The target is a DUF6968 domain-containing protein from Phenylobacterium, possibly just one domain of it. The site spans helices, strands and loops, mixing hydrophobic patches with polar and charged groups.

Target sequence: MTTPAIAERIFESPDGPVRLQIFPPQPDGQDWRCDYEIEGLSGEGQGHGMGVDGLQALYNALQGAHIKLLMSEHGRTGRLTWLEQTDLTLPLPAYLTADDVRASPPV

Starting binder, a 116-residue nanobody: QVQLQESGGGLVQAGGSLRLSCAASGNISRINDVGWYRQAPGKEREFVAGIIYGFTIYADSVKGRFTISRDNAKNTVYLQMNSLKPEDTAVYYCAATDRIRVRTYWGQGTQVTVSS

Co-folded model of the target and the binder:
């Protein structure tokens, strides 16, 4: 990764900080792709969102990252926080709740 | 254009099992998410299970009893429903979403009735 992140957030967890980094949306064929990385989680921390433009790709990347954080070991048990709250202040698809995501089996 | 066809619904006694199938055809290359929803009479449609952003997610009310799976070679999504209860009685809908184009495609629905 040679391109700097455009935004980040650091979450609190019992095993140390968890860092989400969002990278610049970029063209990917006729669509756009926005990569993200999460450091400090067990398992694979990388992902991306796709969109018709950079903004939609960014929005979808944030949703995917949010789901991955909620499904992590500490996300599922309410031990992953931001500003000492389990509400991580990231978007979700309207038909999902954070509780539904946390209740699902781990990947 | 995407077409979805559900099958596998029916009448079953409490404690029984059913397996729903959802076959997809058409321009499915842009479909990002797939899932199952249900609607009981007089109630709003609710999420049951889905494969969303590559994650398998279940509503809390069906966790441990229902399993969603996908056969990519057949473009088919399944819902295995075990330990069925009368409150699972509903029309079950398959949905497929092109999140990029903001299009959700729905099947016709299949009735599941769980008798006591």
């Amino acid at each position: 990764m040679t391109t700097p992140a455009i935004a980040e957030r650091i979450f609190e967890s019992p095993d140390g900080p968890v860092r989400l980094q969002i990278f610049p949306p970029q063209p990917d064929g006729q669509d756009w792709r926005c990569d993200y990385e999460i450091e400090g989680l067990s398992g694979e921390g990388q992902g991306h969102g796709m969109g018709v433009d950079g903004l939609q790709a960014l929005y979808n990347a944030l949703q995917g990252a949010h789901i991955k954080l909620l499904m992590s070991e500490h996300g599922r048990t309410g031990r992953l926080t931001w500003l000492e709250q389990t509400d991580l202040t990231l978007p979700l698809p309207a038909y999902l709740t954070a509780d539904d995501v946390r209740a699902s089996p781990p990947v | 254009q995407v077409q979805l066809q559900e099958s596998g619904g029916g009448l079953v006694q409490a404690g029984g099992s059913l397996r729903l199938s959802c076959a997809a055809s058409g321009n499915i290359s842009r479909i990002n998410d797939v899932g199952w929803y249900r609607q009981a009479p007089g109630k709003e449609r609710e999420f049951v299970a889905g494969i969303i952003y590559g994650f398998t997610i279940y509503a809390d009310s069906v966790k441990g009893r229902f399993t969603i799976s996908r056969d990519n070679a057949k473009n088919t999504v399944y819902l295995q429903m075990n330990s069925l209860k009368p409150e699972d009685t509903a029309v079950y809908y398959c949905a497929a979403t092109d999140r990029i184009r903001v299009r959700t495609y729905w099947g016709q629905g299949t009735q599941v009735t769980v008798s006591s």

Numbering runs sequentially along each chain, not by an antibody scheme, and every change is to the binder. No experiment stands behind these structures or binding outcomes; all are predictions.

## Design 1

Problem: Aspartate 33 in CDR1, which grazes the target's Tyr95, goes to phenylalanine. Phenylalanine 55 in CDR2, resting on the target's Ile67, Lys68 and Met71, goes to leucine. Keep, cut, or indifferent?

Solution: Cut; predicted binding worsens. No reliable pose emerges, so contacts cannot tell us which change is responsible.

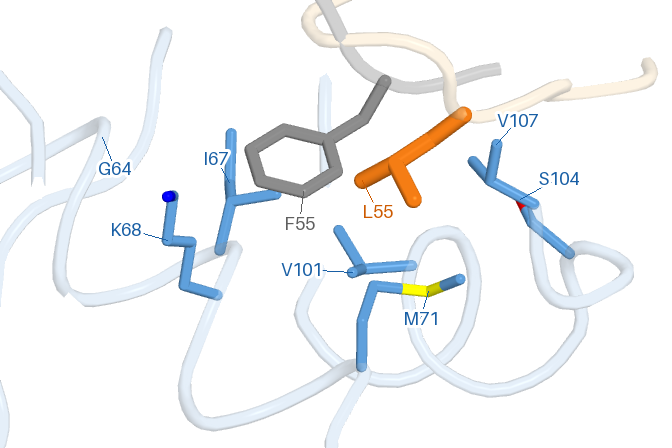
Phenylalanine 55 to leucine near the target's Ile67, Lys68 and Met71, with the old side chain gray, the new orange and target residues blue. Throughout, dashed lines are the polar contacts of just the one model drawn; the discussion ignores those that don't recur across predictions.

## Design 2

Problem: Isoleucine 57 in CDR2, against the target's Leu96, Asp100 and Val101, goes to histidine. Isoleucine 100 in CDR3, against its Met50, Gly51 and Val52, goes to phenylalanine. Worth it?

Solution: Not for binding; little change is expected, so we retain the start. His57 trades the target's Asp100 for a hydrogen bond to Ser104, and Phe100 reaches its Asp31 and Asn60. Contacts lost elsewhere may offset these gains.

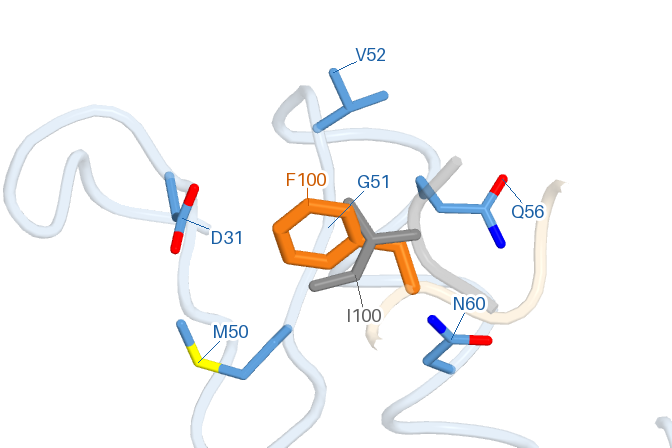
Isoleucine 100 to phenylalanine beside the target's Asp31, Met50, Gly51 and Val52.

## Design 3

Problem: Isoleucine 52 in CDR2 touches the target's Tyr95 and Leu96. With isoleucine 52 to valine, is binding stronger or weaker?

Solution: Stronger, by prediction, making this the best design so far. Valine keeps Tyr95 but loses Leu96. Contacts do not explain the gain; perhaps a smaller side chain lets the loop settle.

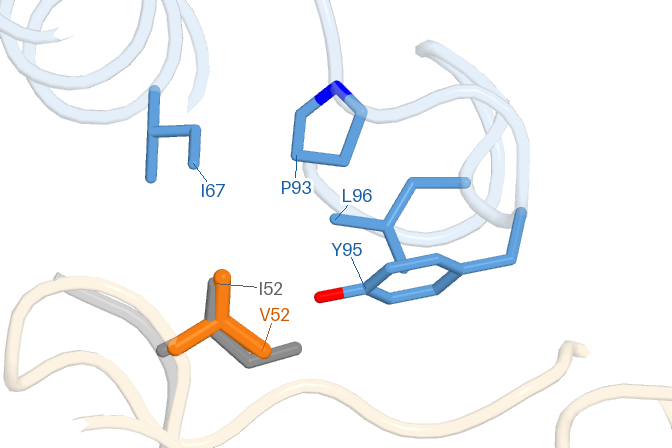
Isoleucine 52 to valine near the target's Tyr95 and Leu96.

## Design 4

Problem: Threonine 56 in CDR2, brushing the target's Met71, Ser104 and Pro105, goes to glutamine. Isoleucine 100, now against its Asp31, Met50, Gly51 and Val52, goes to valine. Does this strengthen binding?

Solution: Yes, in the model, and both changes carry forward. The glutamine remains peripheral and the valine keeps the same four partners, so neither clearly earns the credit.

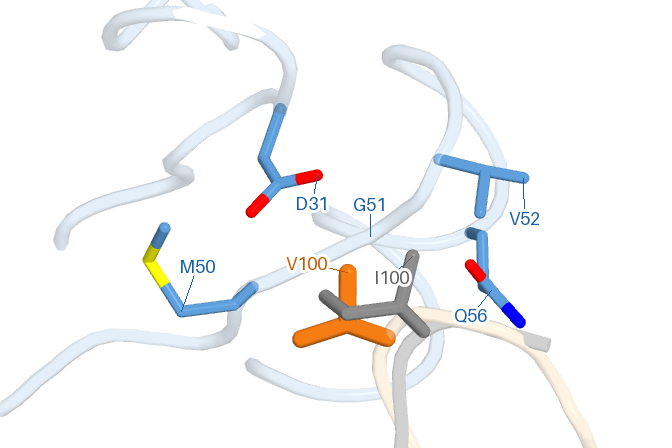
Isoleucine 100 to valine beside the target's Asp31, Met50, Gly51 and Val52.

## Design 5

Problem: In CDR3, arginine 99 goes to lysine and arginine 101 to asparagine. In the current model they only skim the target's Met50 and Gln56, respectively. What is your call?

Solution: Cut; computed binding falls. Lys99 settles on Met50 and Asn101 stays marginal, while the binder's Tyr53 loses a hydrogen bond and its Ile57 leaves the target's Ile67. The changes may shift the whole pose.

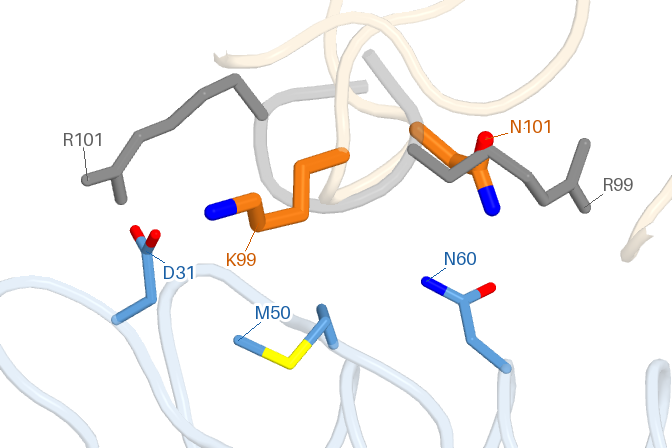
Arginine 99 to lysine and arginine 101 to asparagine near the target's Asp31, Met50 and Asn60, with the old binder laid onto the new pose.

## Design 6

Problem: Isoleucine 57 nestles among the target's Ile67, Leu96 and Val101. Is isoleucine 57 to glycine worth it?

Solution: Probably not; predicted binding falls sharply, with no dependable pose, and we discard it. Glycine likely leaves a hydrophobic hollow empty and loosens the backbone.

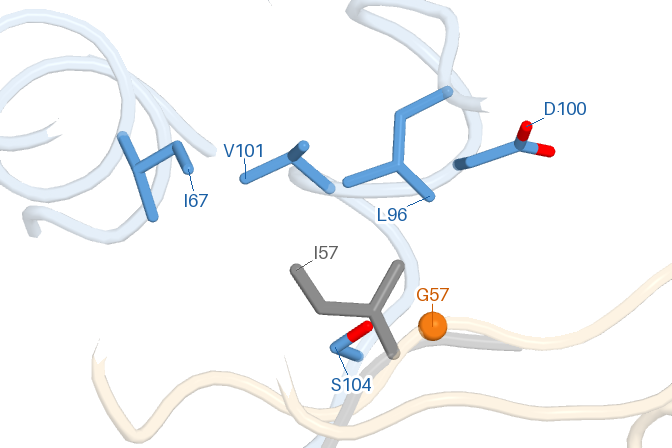
Isoleucine 57 to glycine near the target's Ile67, Leu96 and Val101.

## Design 7

Problem: Valine 52, on the target's Tyr95, goes to phenylalanine. Glutamine 56, just reaching its Ser104 and Pro105, goes to methionine. Stronger or weaker?

Solution: Weaker, the prediction says, so neither stays. Phe52 leaves Tyr95 for the target's Pro93 and Leu96, while Met56 hardly engages. Since valine also beats isoleucine, position 52 seems short of room.

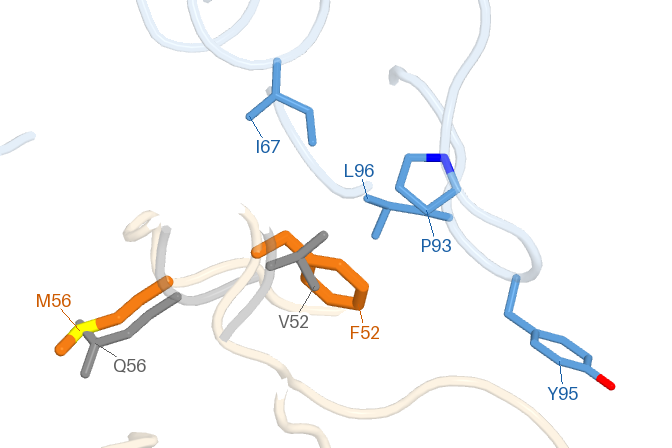
Valine 52 to phenylalanine, made alongside glutamine 56 to methionine, near the target's Pro93, Tyr95 and Leu96.

## Design 8

Problem: Asparagine 32 in CDR1, with no lasting target contact, goes to aspartate. Phenylalanine 55, on the target's Ile67, Lys68, Met71 and Val107, goes to tyrosine. Does binding strengthen?

Solution: Yes, as modelled, and this becomes the best design so far. Asp32 remains unengaged, Tyr55 keeps every partner but Lys68, and the binder's Arg30 loses its salt bridge to the target's Asp31. These contacts leave the gain unexplained.

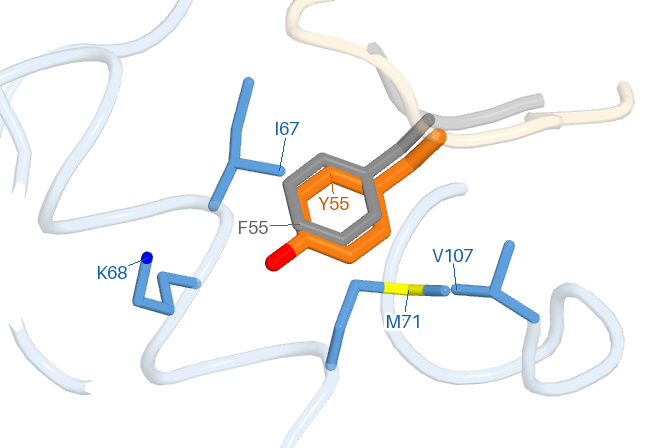
Phenylalanine 55 to tyrosine beside the target's Ile67, Lys68, Met71 and Val107.

## Design 9

Problem: Aspartate 33 goes to glycine and glycine 54, in CDR2, to aspartate. They lightly touch the target's Tyr95 and Val107, respectively. Keep, cut, or indifferent?

Solution: Cut; predicted binding is far worse and the pose is uncertain. Adding or removing glycine alters a backbone's freedom, so either change could disturb a loop.

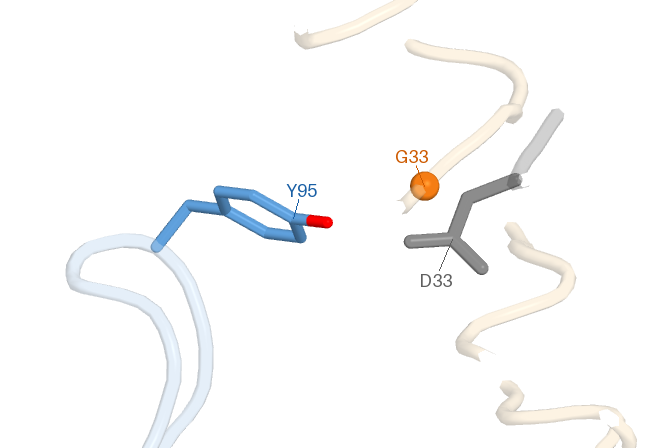
Aspartate 33 to glycine near the target's Tyr95.

## Design 10

Problem: Tyrosine 55, on the target's Ile67, Met71 and Val107, returns to phenylalanine. Arginine 101, now forming a salt bridge with its Asp31 and touching its Val52, goes to tyrosine. Worth trying?

Solution: Probably not; a steep drop in binding is predicted, so we drop both. Phe55 swaps Val107 for Lys68. Tyr101 keeps the Val52 contact but loses the salt bridge, a plausible cost even though the binder's Arg30 takes it up.

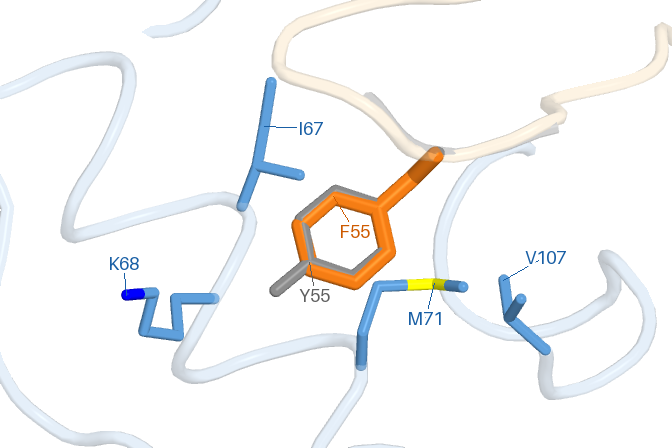
Tyrosine 55 to phenylalanine beside the target's Ile67, Lys68, Met71 and Val107.

## Design 11

Problem: Isoleucine 57 lies against the target's Leu96, Asp100 and Val101. Which word fits isoleucine 57 to tyrosine: stronger or weaker?

Solution: Much weaker by prediction, with no trustworthy pose, so isoleucine stays. Given the results for glycine and histidine, this hollow seems to need filling but to lack space for tyrosine.

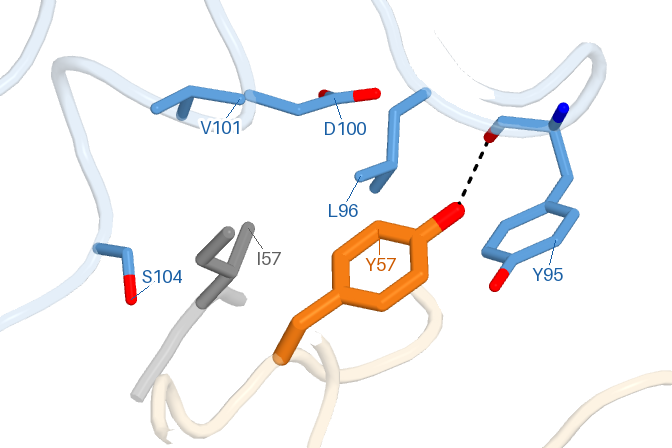
Isoleucine 57 to tyrosine near the target's Leu96, Asp100 and Val101.

## Design 12

Problem: Threonine 97 in CDR3, without a steady target partner, goes to isoleucine. Valine 100 goes to threonine; it touches the target's Met50, Gly51 and Val52, and its backbone bonds to the target's Gln56. Does this strengthen binding?

Solution: Yes, computed binding improves, and we adopt both. Ile97 meets the target's Tyr95, as does the framework's Tyr37. Thr100 touches the target's Asp31 and forms a backbone-to-backbone hydrogen bond with its Val52. Better hydrophobic cover, better backbone pairing, or both may be responsible.

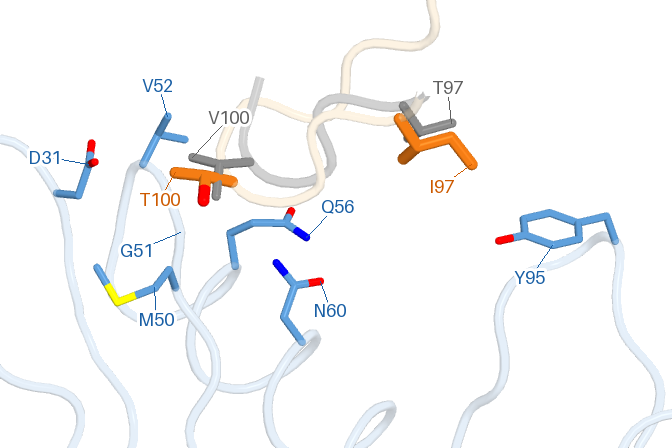
Valine 100 to threonine and threonine 97 to isoleucine, with the target's Asp31, Met50, Val52 and Tyr95.

## Design 13

Problem: Tyrosine 53 in CDR2 leans on the target's Gln63, Gly64 and Ile67, and hydrogen bonds to its Gln63 and Asn60 backbone. Your call on tyrosine 53 to phenylalanine?

Solution: Indifferent; predicted binding is about flat, and tyrosine stays. Both hydrogen bonds vanish while the ring's contacts survive, suggesting that the ring matters more than the hydroxyl.

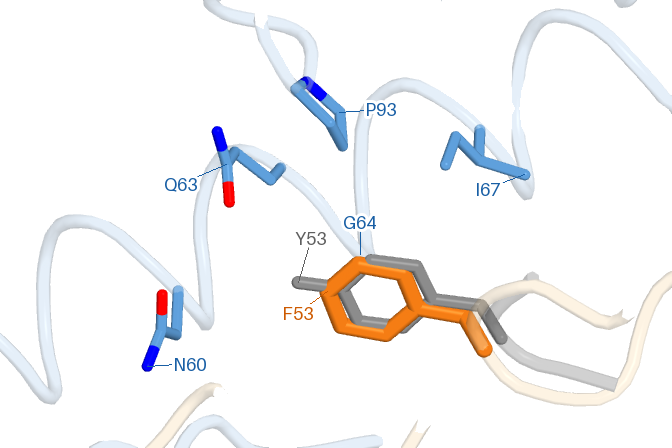
Tyrosine 53 to phenylalanine beside the target's Asn60, Gln63, Gly64 and Ile67.

## Design 14

Problem: Tyrosine 53, on that same helix, goes to histidine. Arginine 101, paired with the target's Asp31, goes to threonine. Worth it?

Solution: Probably not; binding is expected to fall a long way, and neither is kept. His53 holds only the target's Gly64 and Ile67, Thr101 has no salt bridge, and the binder's Arg99 and Thr100 lose backbone hydrogen bonds. Reduced helix cover and an unseated CDR3 may both contribute.

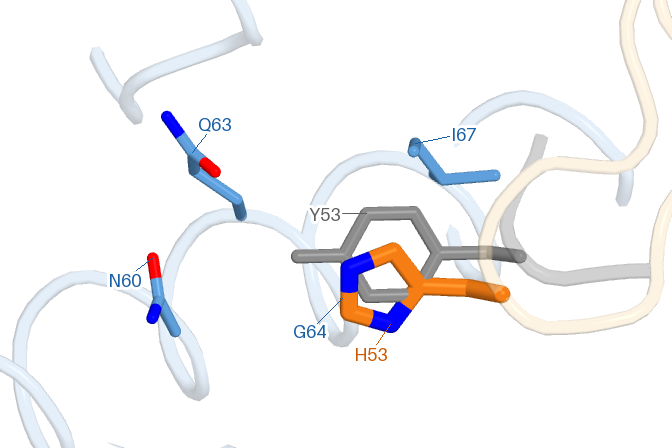
Tyrosine 53 to histidine beside the target's Asn60, Gln63, Gly64 and Ile67.

## Design 15

Problem: Glutamine 56, skimming the target's Ser104 and Pro105, goes to leucine. So does tyrosine 58, which touches Pro105 and bonds to Ser104 through its backbone. Stronger or weaker?

Solution: Neither; the predictions are about equal, and the best design so far stands. The contacts persist, probably because position 56 is peripheral and the bond from 58 needs no particular side chain.

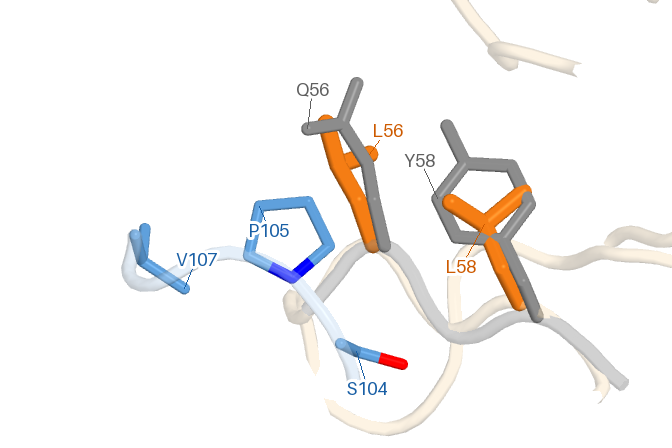
Tyrosine 58 to leucine and glutamine 56 to leucine near the target's Ser104 and Pro105.

## Design 16

Problem: Tyrosine 53, against the target's Gln63, Gly64 and Ile67, goes to tryptophan. Threonine 100, against its Asp31, Met50 and Gly51, goes to aspartate. Does binding strengthen?

Solution: No, modelled binding gets far weaker, and both are rejected. Trp53 covers the helix without hydrogen bonding. Asp100 keeps the backbone pairing but places a negative charge beside the target's Asp31. Repulsion is a likely cause, though tryptophan's bulk may contribute.

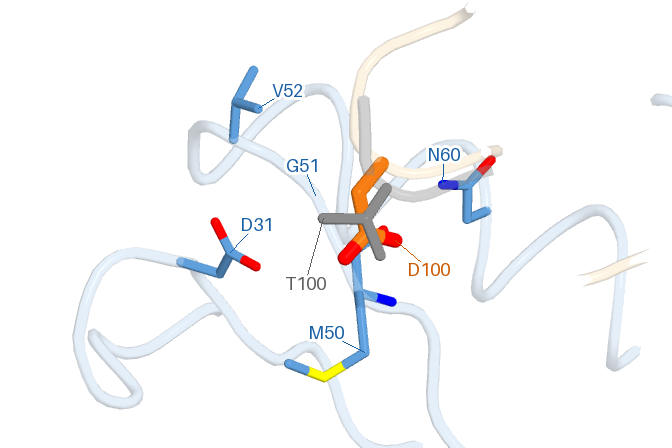
Threonine 100 to aspartate beside the target's Asp31, Met50, Gly51 and Val52.

## What the target wants

The best overall is design 12, with a confidently modelled interface and far better predicted binding than the start. It carries Asp32, Val52, Tyr55, Gln56, Ile97 and Thr100.

Final sequence: QVQLQESGGGLVQAGGSLRLSCAASGNISRIDDVGWYRQAPGKEREFVAGIVYGYQIYADSVKGRFTISRDNAKNTVYLQMNSLKPEDTAVYYCAAIDRTRVRTYWGQGTQVTVSS

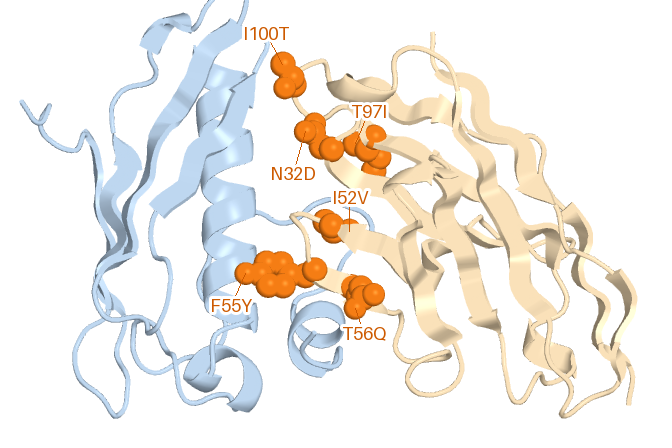
The final complex, target pale blue and binder pale orange, with side chains that differ from the start as orange spheres.

The predictions favor hydrophobic cover for the target's Tyr95 and Leu96, supplied by the binder's Tyr37, Phe47, a small Val52, Ile97 and a medium-sized Ile57. Along the target's helix from Gln63 to Met71, they favor aromatic rings: tyrosine or phenylalanine at binder position 53, and tyrosine at 55. Near the target's Asp31, they favor a compact, uncharged residue at 100, backbone hydrogen bonds from 99 and 100, and arginine at 101. Binder positions 56 and 58 appear tolerant.

The clearest things to avoid are glycine and tyrosine at 57. On evidence from paired changes only, the predictions also discourage bulk at 52, negative charge at 100, and replacing the binder's Asp33, Gly54 or Arg101.